# Substitutions in a nanobody against a PTPRF fibronectin domain

The target is a fibronectin type-III domain of mouse receptor-type tyrosine-protein phosphatase F (PTPRF). The site is a stretch of β-strands, together with neighboring loops and a small helical segment.

Target sequence: FAKNFRVAAAMKTSVLLSWEVPDSYKSAVPFKILYNGQSVEVDGHSMRKLIADLQPNTEYSFVLMNRGSSAGGLQHLVSIRTAPD

Starting nanobody, 124 residues: QVQLVESGGGLVQPGGSLRLSCAASGFTSSRALMGWFRQDPGKEREFVAALVLRNGFTAYADSVKGRFTISRDNAKNTLYLQMNNPKPEDTAVYYCARVEFPRGSSGELGIDYWGQGTQVTVSS

All structures and changes in binding here come from computation, and none is measured. Numbering runs sequentially along each chain, without an antibody scheme. Substitutions are always in the binder. Each variant is made from and compared with the parent sequence, meaning the best design so far.

## CDR2 and CDR3 along the strands

Q: Binder F57, in CDR2, rests on target S61. Is the F57->M variant predicted to be better, worse or a tie?

A: Better. M57 keeps target S61 and also reaches Y35, although binder D112 leaves target A71. A flexible chain probably follows this surface more closely than a rigid ring. M57 enters the parent sequence.

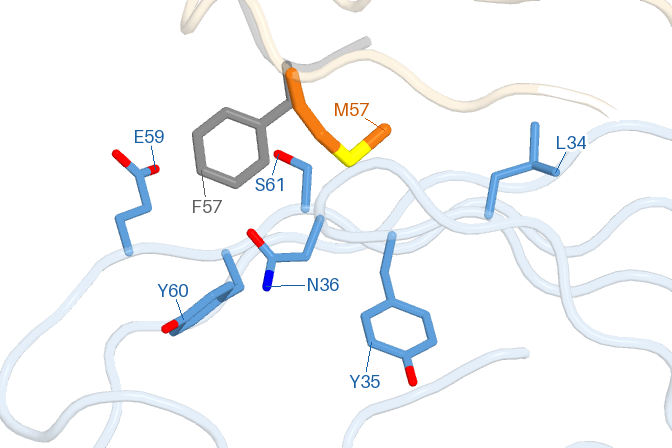
F57->M near target Y35 and S61, with the old side chain gray, the new one orange and target residues blue. Each close-up shows one of several predicted models, with close polar atoms joined by dashes; a bond that most other predictions lack is treated as absent in the text.

Q: Binder T58 makes a backbone hydrogen bond with target G37, S105 has no steady contact, and L109 lies against target Q75 and H76. Do T58->I, S105->D and L109->Y improve predicted recognition?

A: No, it worsens. The variant has no reliable placement on the target, so the effects of added bulk and added charge cannot be separated.

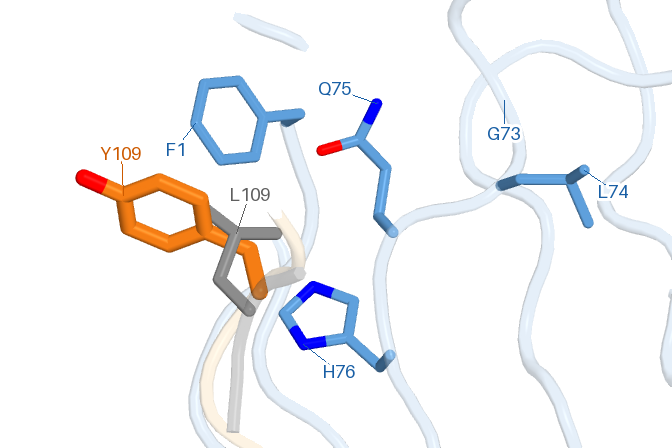
L109->Y near target F1, Q75 and H76.

Q: Binder V52, in CDR2, only grazes target S61. Does V52->K send predicted binding up, down or leave it flat?

A: Down, sharply, and no dependable complex emerges. A long, charged lysine probably fits poorly near the target's nonpolar V63 and L77.

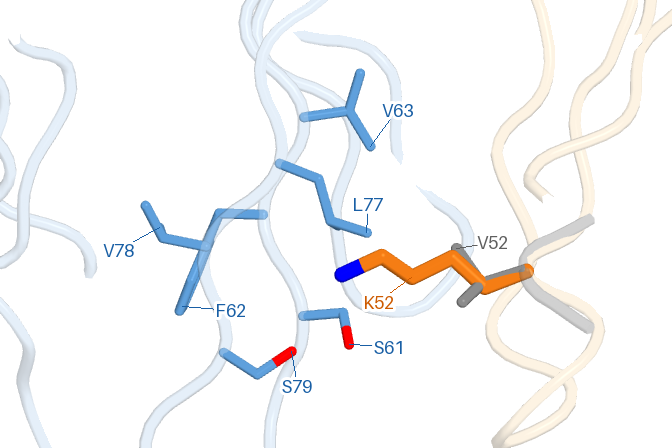
V52->K, overlaid on the parent's pose, near target S61, V63 and L77.

Q: Binder A32 makes no steady contact, while L109 lies on target Q75 and H76. Is the variant with A32->S and L109->A expected to be better, worse or a tie?

A: Roughly a tie, so the parent sequence stays. S32 also stays clear of the target, and A109 just brushes the same pair. The leucine's packing seems to contribute little.

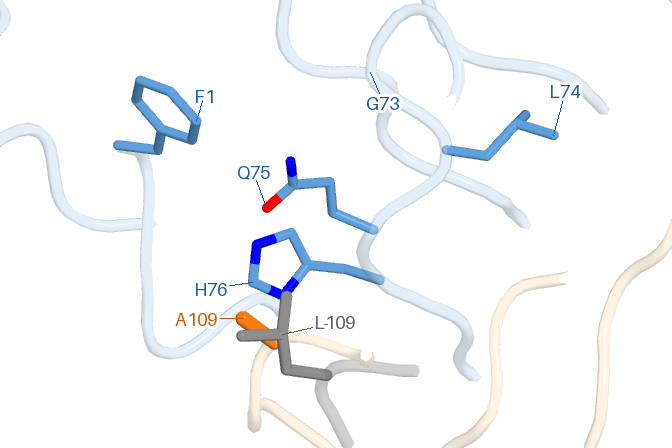
L109->A near target Q75 and H76.

Q: Binder M57 spans target Y35 and S61. Does M57->I improve modelled recognition?

A: No, it becomes much worse, with the binder's position uncertain. Isoleucine is also hydrophobic, but it branches next to the backbone. Shape and reach therefore appear to matter here.

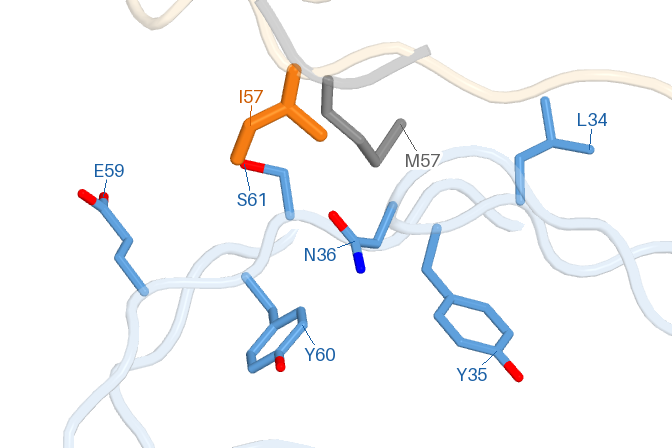
M57->I near target Y35 and S61.

Q: Binder M57 touches target Y35 and S61, A59 touches target L34, and L109 touches target Q75 and H76. With M57->Y, A59->P and L109->E, is predicted binding up, down or flat?

A: Far down, with no trustworthy pose. Tyrosine restores a rigid ring, proline restricts the backbone and glutamate adds charge. Any of these could be responsible.

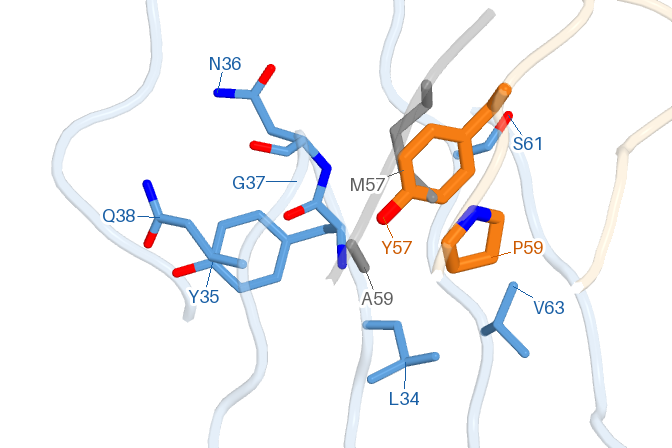
M57->Y and A59->P near target L34, Y35 and S61.

Q: In CDR3, binder F101 sits on target L77, L109 meets target Q75 and H76, and G110 pairs its backbone with Q75. Are F101->D, L109->M and G110->F together predicted to be better, worse or a tie?

A: Much worse, and the complex cannot be modelled with confidence. Aspartate is a poor partner for leucine, and a ring at 110 may crowd the backbone pairing, but neither is tested alone.

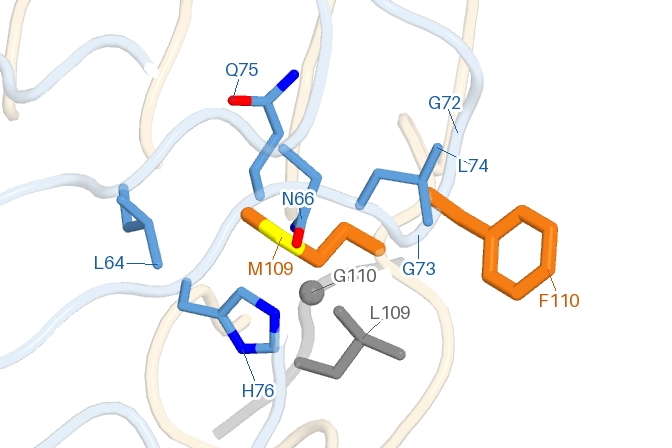
L109->M and G110->F, overlaid on the parent's pose, near target L74, Q75 and H76.

Q: Binder F101 again starts on target L77, S105 is free of steady contacts, and L109 lies on target Q75 and H76. Do F101->V, S105->T and L109->G improve predicted recognition?

A: No, it declines. V101 still reaches target L77, T105 stays free and G109 only skims target Q75. Binder E108 gains target K3, but G110 loses its backbone bond to Q75. A smaller side chain at 101 or a looser loop might explain the decline.

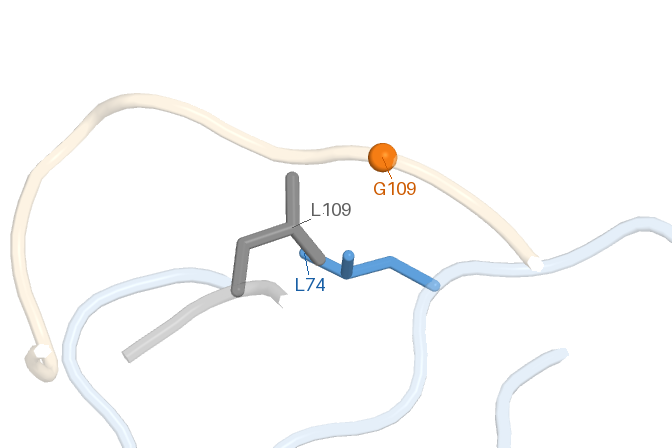
L109->G near target L74, with the parent overlaid on the new pose.

## The three loops and the hydrophobic surface

Q: Binder R31 and A32, in CDR1, have no steady contacts, and A59 touches target L34. With R31->N, A32->S and A59->L, is predicted binding up, down or flat?

A: Up. L59 covers target L34, Y35 and V63, while N31 and S32 make no steady contact. Binder T58 loses its backbone bond to target G37. Fuller coverage of this hydrophobic patch is a plausible reason for the gain, though leucine is not tested alone. All three substitutions join the parent sequence.

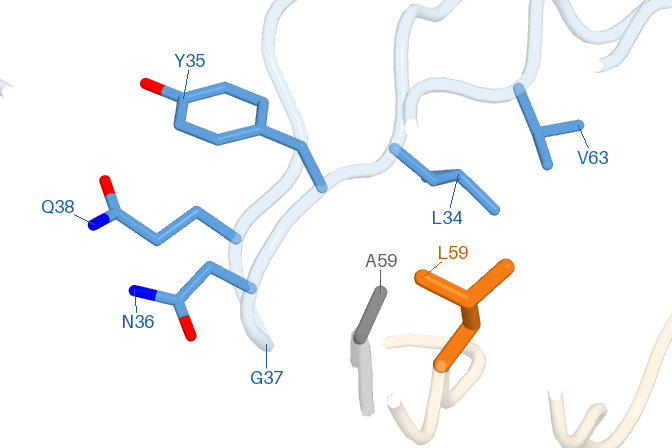
A59->L near target L34, Y35 and V63.

Q: Binder V52 now rests on target L77, and F101 on target Q75 and L77. Is the variant with V52->L and F101->H expected to be better, worse or a tie?

A: Worse. H101 keeps both partners, but L52 makes only glancing contact with target S61 and L77, and binder N55 loses its hydrogen bond to S61. Leucine may displace CDR2, or the more polar histidine may suit target L77 less well.

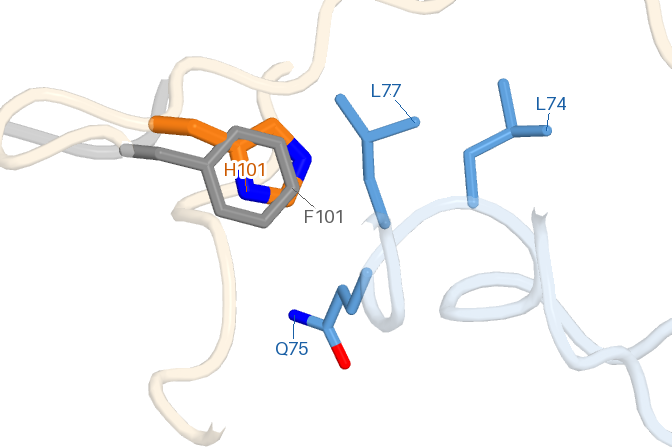
F101->H near target L74, Q75 and L77.

Q: Binder R54 forms a salt bridge with target E59 and a hydrogen bond with S79. Binder S106 grazes target N4 and R6, and G110 bonds through its backbone to target Q75. Do R54->L, S106->N and G110->K improve modelled recognition?

A: No, it worsens. L54 and K110 hold no steady contacts, and N106 brushes target L77, V78 and S79. The binder shifts, gaining contacts that include a salt bridge from its D62 to target K32, while its L33 and V52 leave target L77. The gains apparently fail to offset the lost polar anchors and packing.

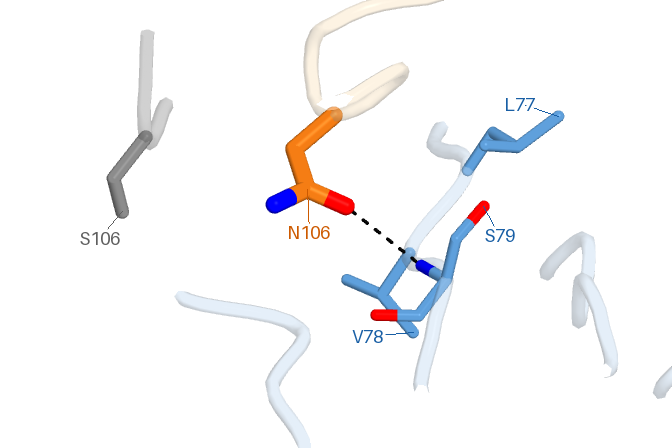
S106->N near target L77, V78 and S79, with the parent overlaid on the new pose.

Q: Binder L33 lies against target L74 and L77, R54 holds target E59 and S79, and T58 is just within reach of target G37. With L33->Y, R54->S and T58->D, is predicted binding up, down or flat?

A: Steeply down, with no credible pose. Serine cannot replace the salt bridge, and tyrosine may crowd the target's leucines, though the blame cannot be assigned.

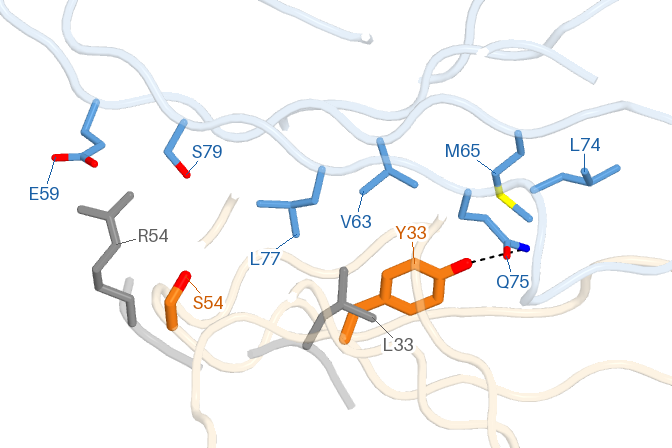
L33->Y and R54->S near target E59, L74, L77 and S79.

Q: Binder S106 lightly touches target N4 and R6. Is S106->T predicted to be better, worse or a tie?

A: Worse. T106 makes no steady contact. Losing so faint a touch does not really explain the result.

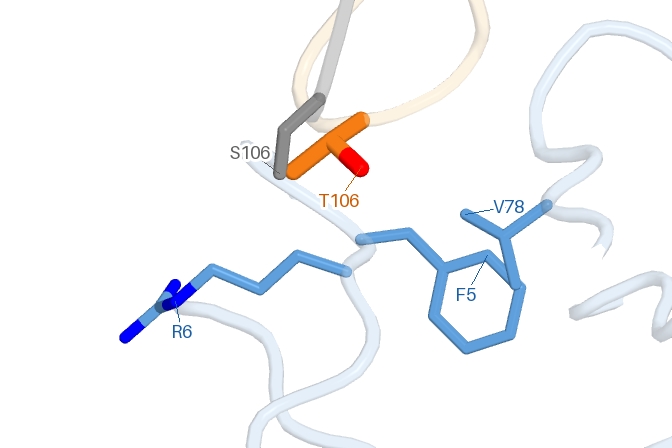
S106->T near target F5, R6 and V78.

Q: Binder L33 contacts target L74 and L77, and N55 hydrogen-bonds to target S61. Do L33->F and N55->L improve predicted recognition?

A: No, it is far worse, and the binder finds no convincing position. Leucine cannot make the side-chain hydrogen bond, and a ring at 33 may be too large. Both variants with an aromatic residue there fare badly, but both carry other substitutions.

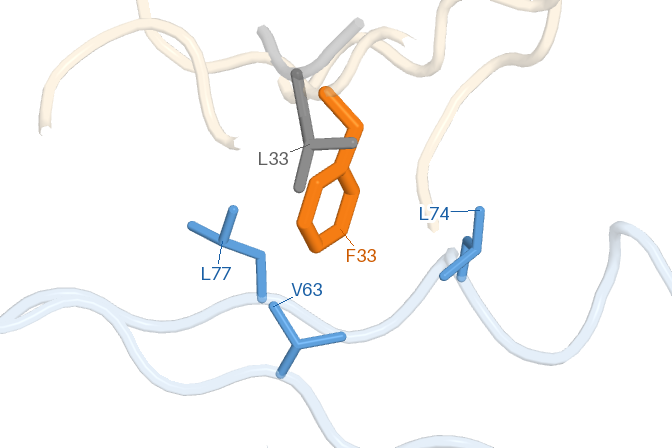
L33->F near target V63, L74 and L77.

## Strand contacts and the region around target A71

Q: Binder R54 pairs with target E59 and hydrogen-bonds to S79. With R54->N alone, is predicted binding up, down or flat?

A: Down. N54 has no steady partner, and binder V99 slips off target L74. Polarity alone seems insufficient. Arginine's length and positive charge are probably what suit the target's glutamate.

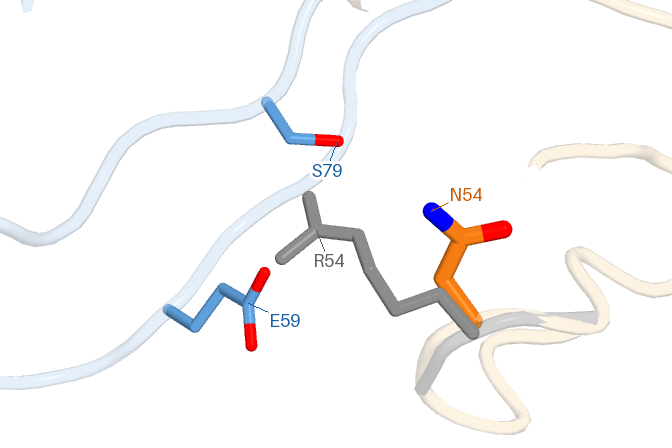
R54->N near target E59 and S79.

Q: Binder L59 covers target L34, Y35 and V63, and I111 grazes target Q75. Is the variant with L59->A and I111->P expected to be better, worse or a tie?

A: Worse. A59 retains only target L34. In a shifted pose, binder P111 and F37 meet target A71 and T58 regains its bond to target G37, but binder L33 and V99 come off the target's leucines. This fits a useful role for L59, although the proline could also be at fault.

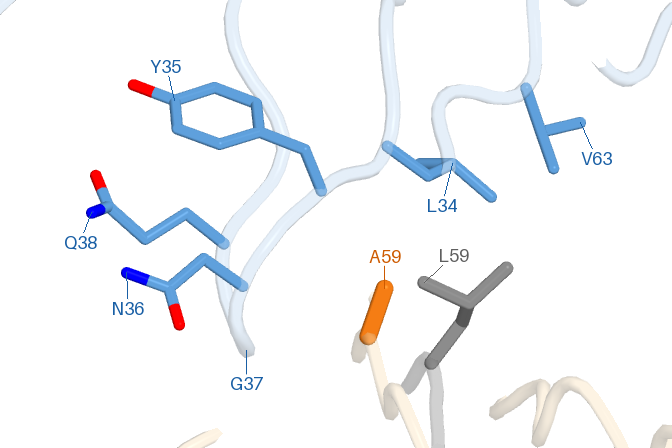
L59->A near target L34, Y35 and V63.

Q: Binder V52 sits against target L77. Does V52->N improve modelled recognition?

A: No, it drops greatly. N52 hydrogen-bonds to target S61 in place of packing on L77. Binder M57 gains target Y60, while G110 loses a bond to target Q75. Taken with the lysine and leucine variants, this suggests that position 52 needs a compact, nonpolar side chain.

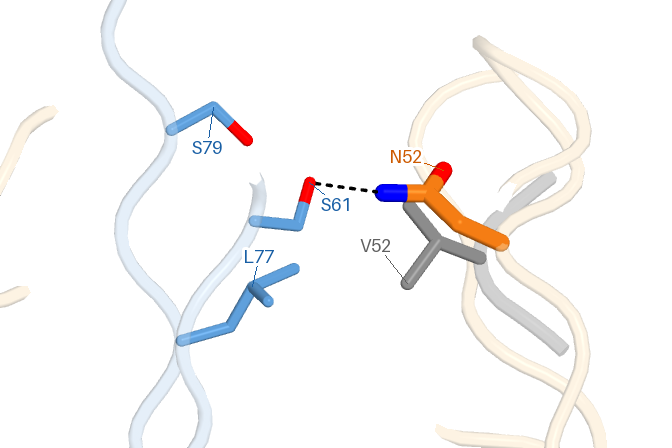
V52->N near target S61, L77 and S79.

Q: Binder V99 contacts target L74 and Q75, and F101 contacts target Q75 and L77. With V99->F and F101->E, is predicted binding up, down or flat?

A: Far down. F99 only brushes target A71 and L74, and E101 has no steady contact. Binder L109 takes over the backbone pairing with target Q75 from G110 and reaches L77, which binder L33 leaves. Bulk at 99 or charge at 101 probably pushes CDR3 out of register.

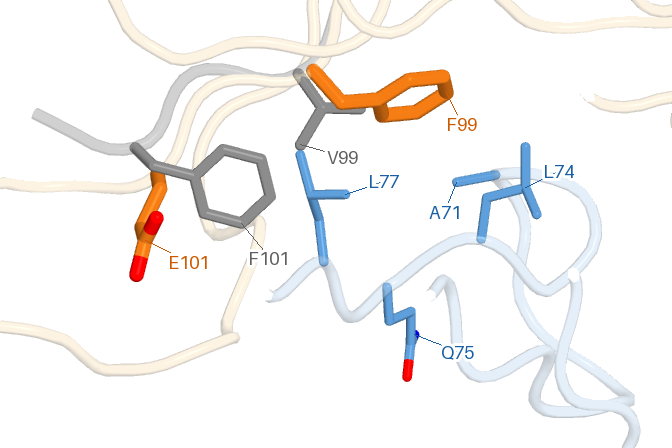
V99->F and F101->E near target A71, L74, Q75 and L77.

Q: Binder G110 bonds to target Q75 through its backbone, and D112 also hydrogen-bonds to Q75. Is the variant with G110->P and D112->F predicted to be better, worse or a tie?

A: Better, and both substitutions are kept. P110 packs against target Q75, and F112 covers target A71 and L74. As the pose shifts, binder F37 meets target A71, E44 hydrogen-bonds to target S70, and R45 pairs its backbone with A71. Binder L33 and F47 leave target L74, and F47 also leaves M65. New nonpolar packing and framework bonds likely outweigh the losses, but neither substitution can be credited alone.

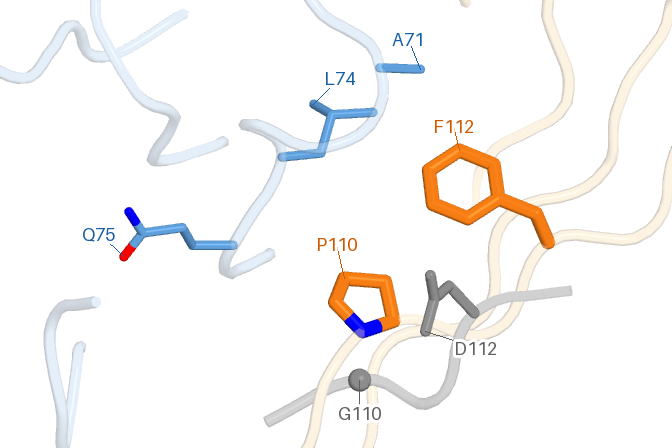
G110->P and D112->F near target A71, L74 and Q75.

## The interface as a whole

The best design carries R31->N, A32->S, F57->M, A59->L, G110->P and D112->F. It is predicted to bind far better than the starting nanobody, with moderate confidence in the modelled interface.

Final sequence: QVQLVESGGGLVQPGGSLRLSCAASGFTSSNSLMGWFRQDPGKEREFVAALVLRNGMTLYADSVKGRFTISRDNAKNTLYLQMNNPKPEDTAVYYCARVEFPRGSSGELPIFYWGQGTQVTVSS

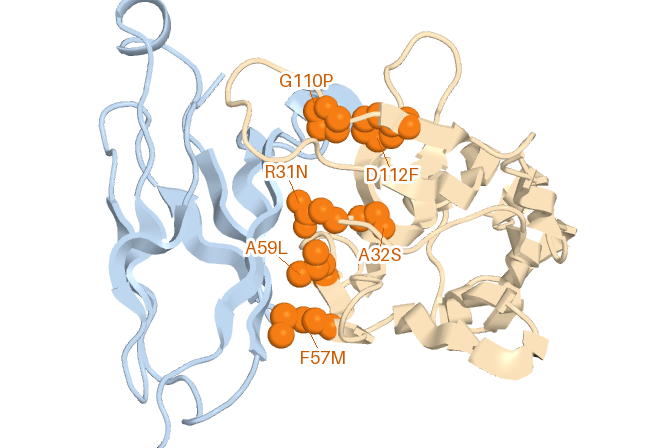
The final complex, with the target pale blue, the binder pale orange and side chains that differ from the start as orange spheres.

In CDR2, the predictions favor a compact valine at 52 against target L77, a long, positive arginine at 54 for target E59, and a flexible methionine at 57 beside target S61. Single substitutions support each of these. With less direct support, they favor leucine at 59 over target L34, Y35 and V63, and asparagine at 55 to hydrogen-bond with target E59 and S61.

In CDR3, they favor phenylalanine at 101 on target Q75 to L77, and proline at 110 together with phenylalanine at 112, covering target Q75, A71 and L74. Position 109 appears to tolerate alanine. Binder N31 reaches target L77 in the final model, and framework residues 37 and 44 to 47 hold the region around target S69 to A71.

The predictions argue against polar or charged residues at 52, isoleucine at 57, shortening R54 and threonine at 106. Rings at 33 or 99 and acids at 101 also look unfavorable, though they appear only alongside other substitutions.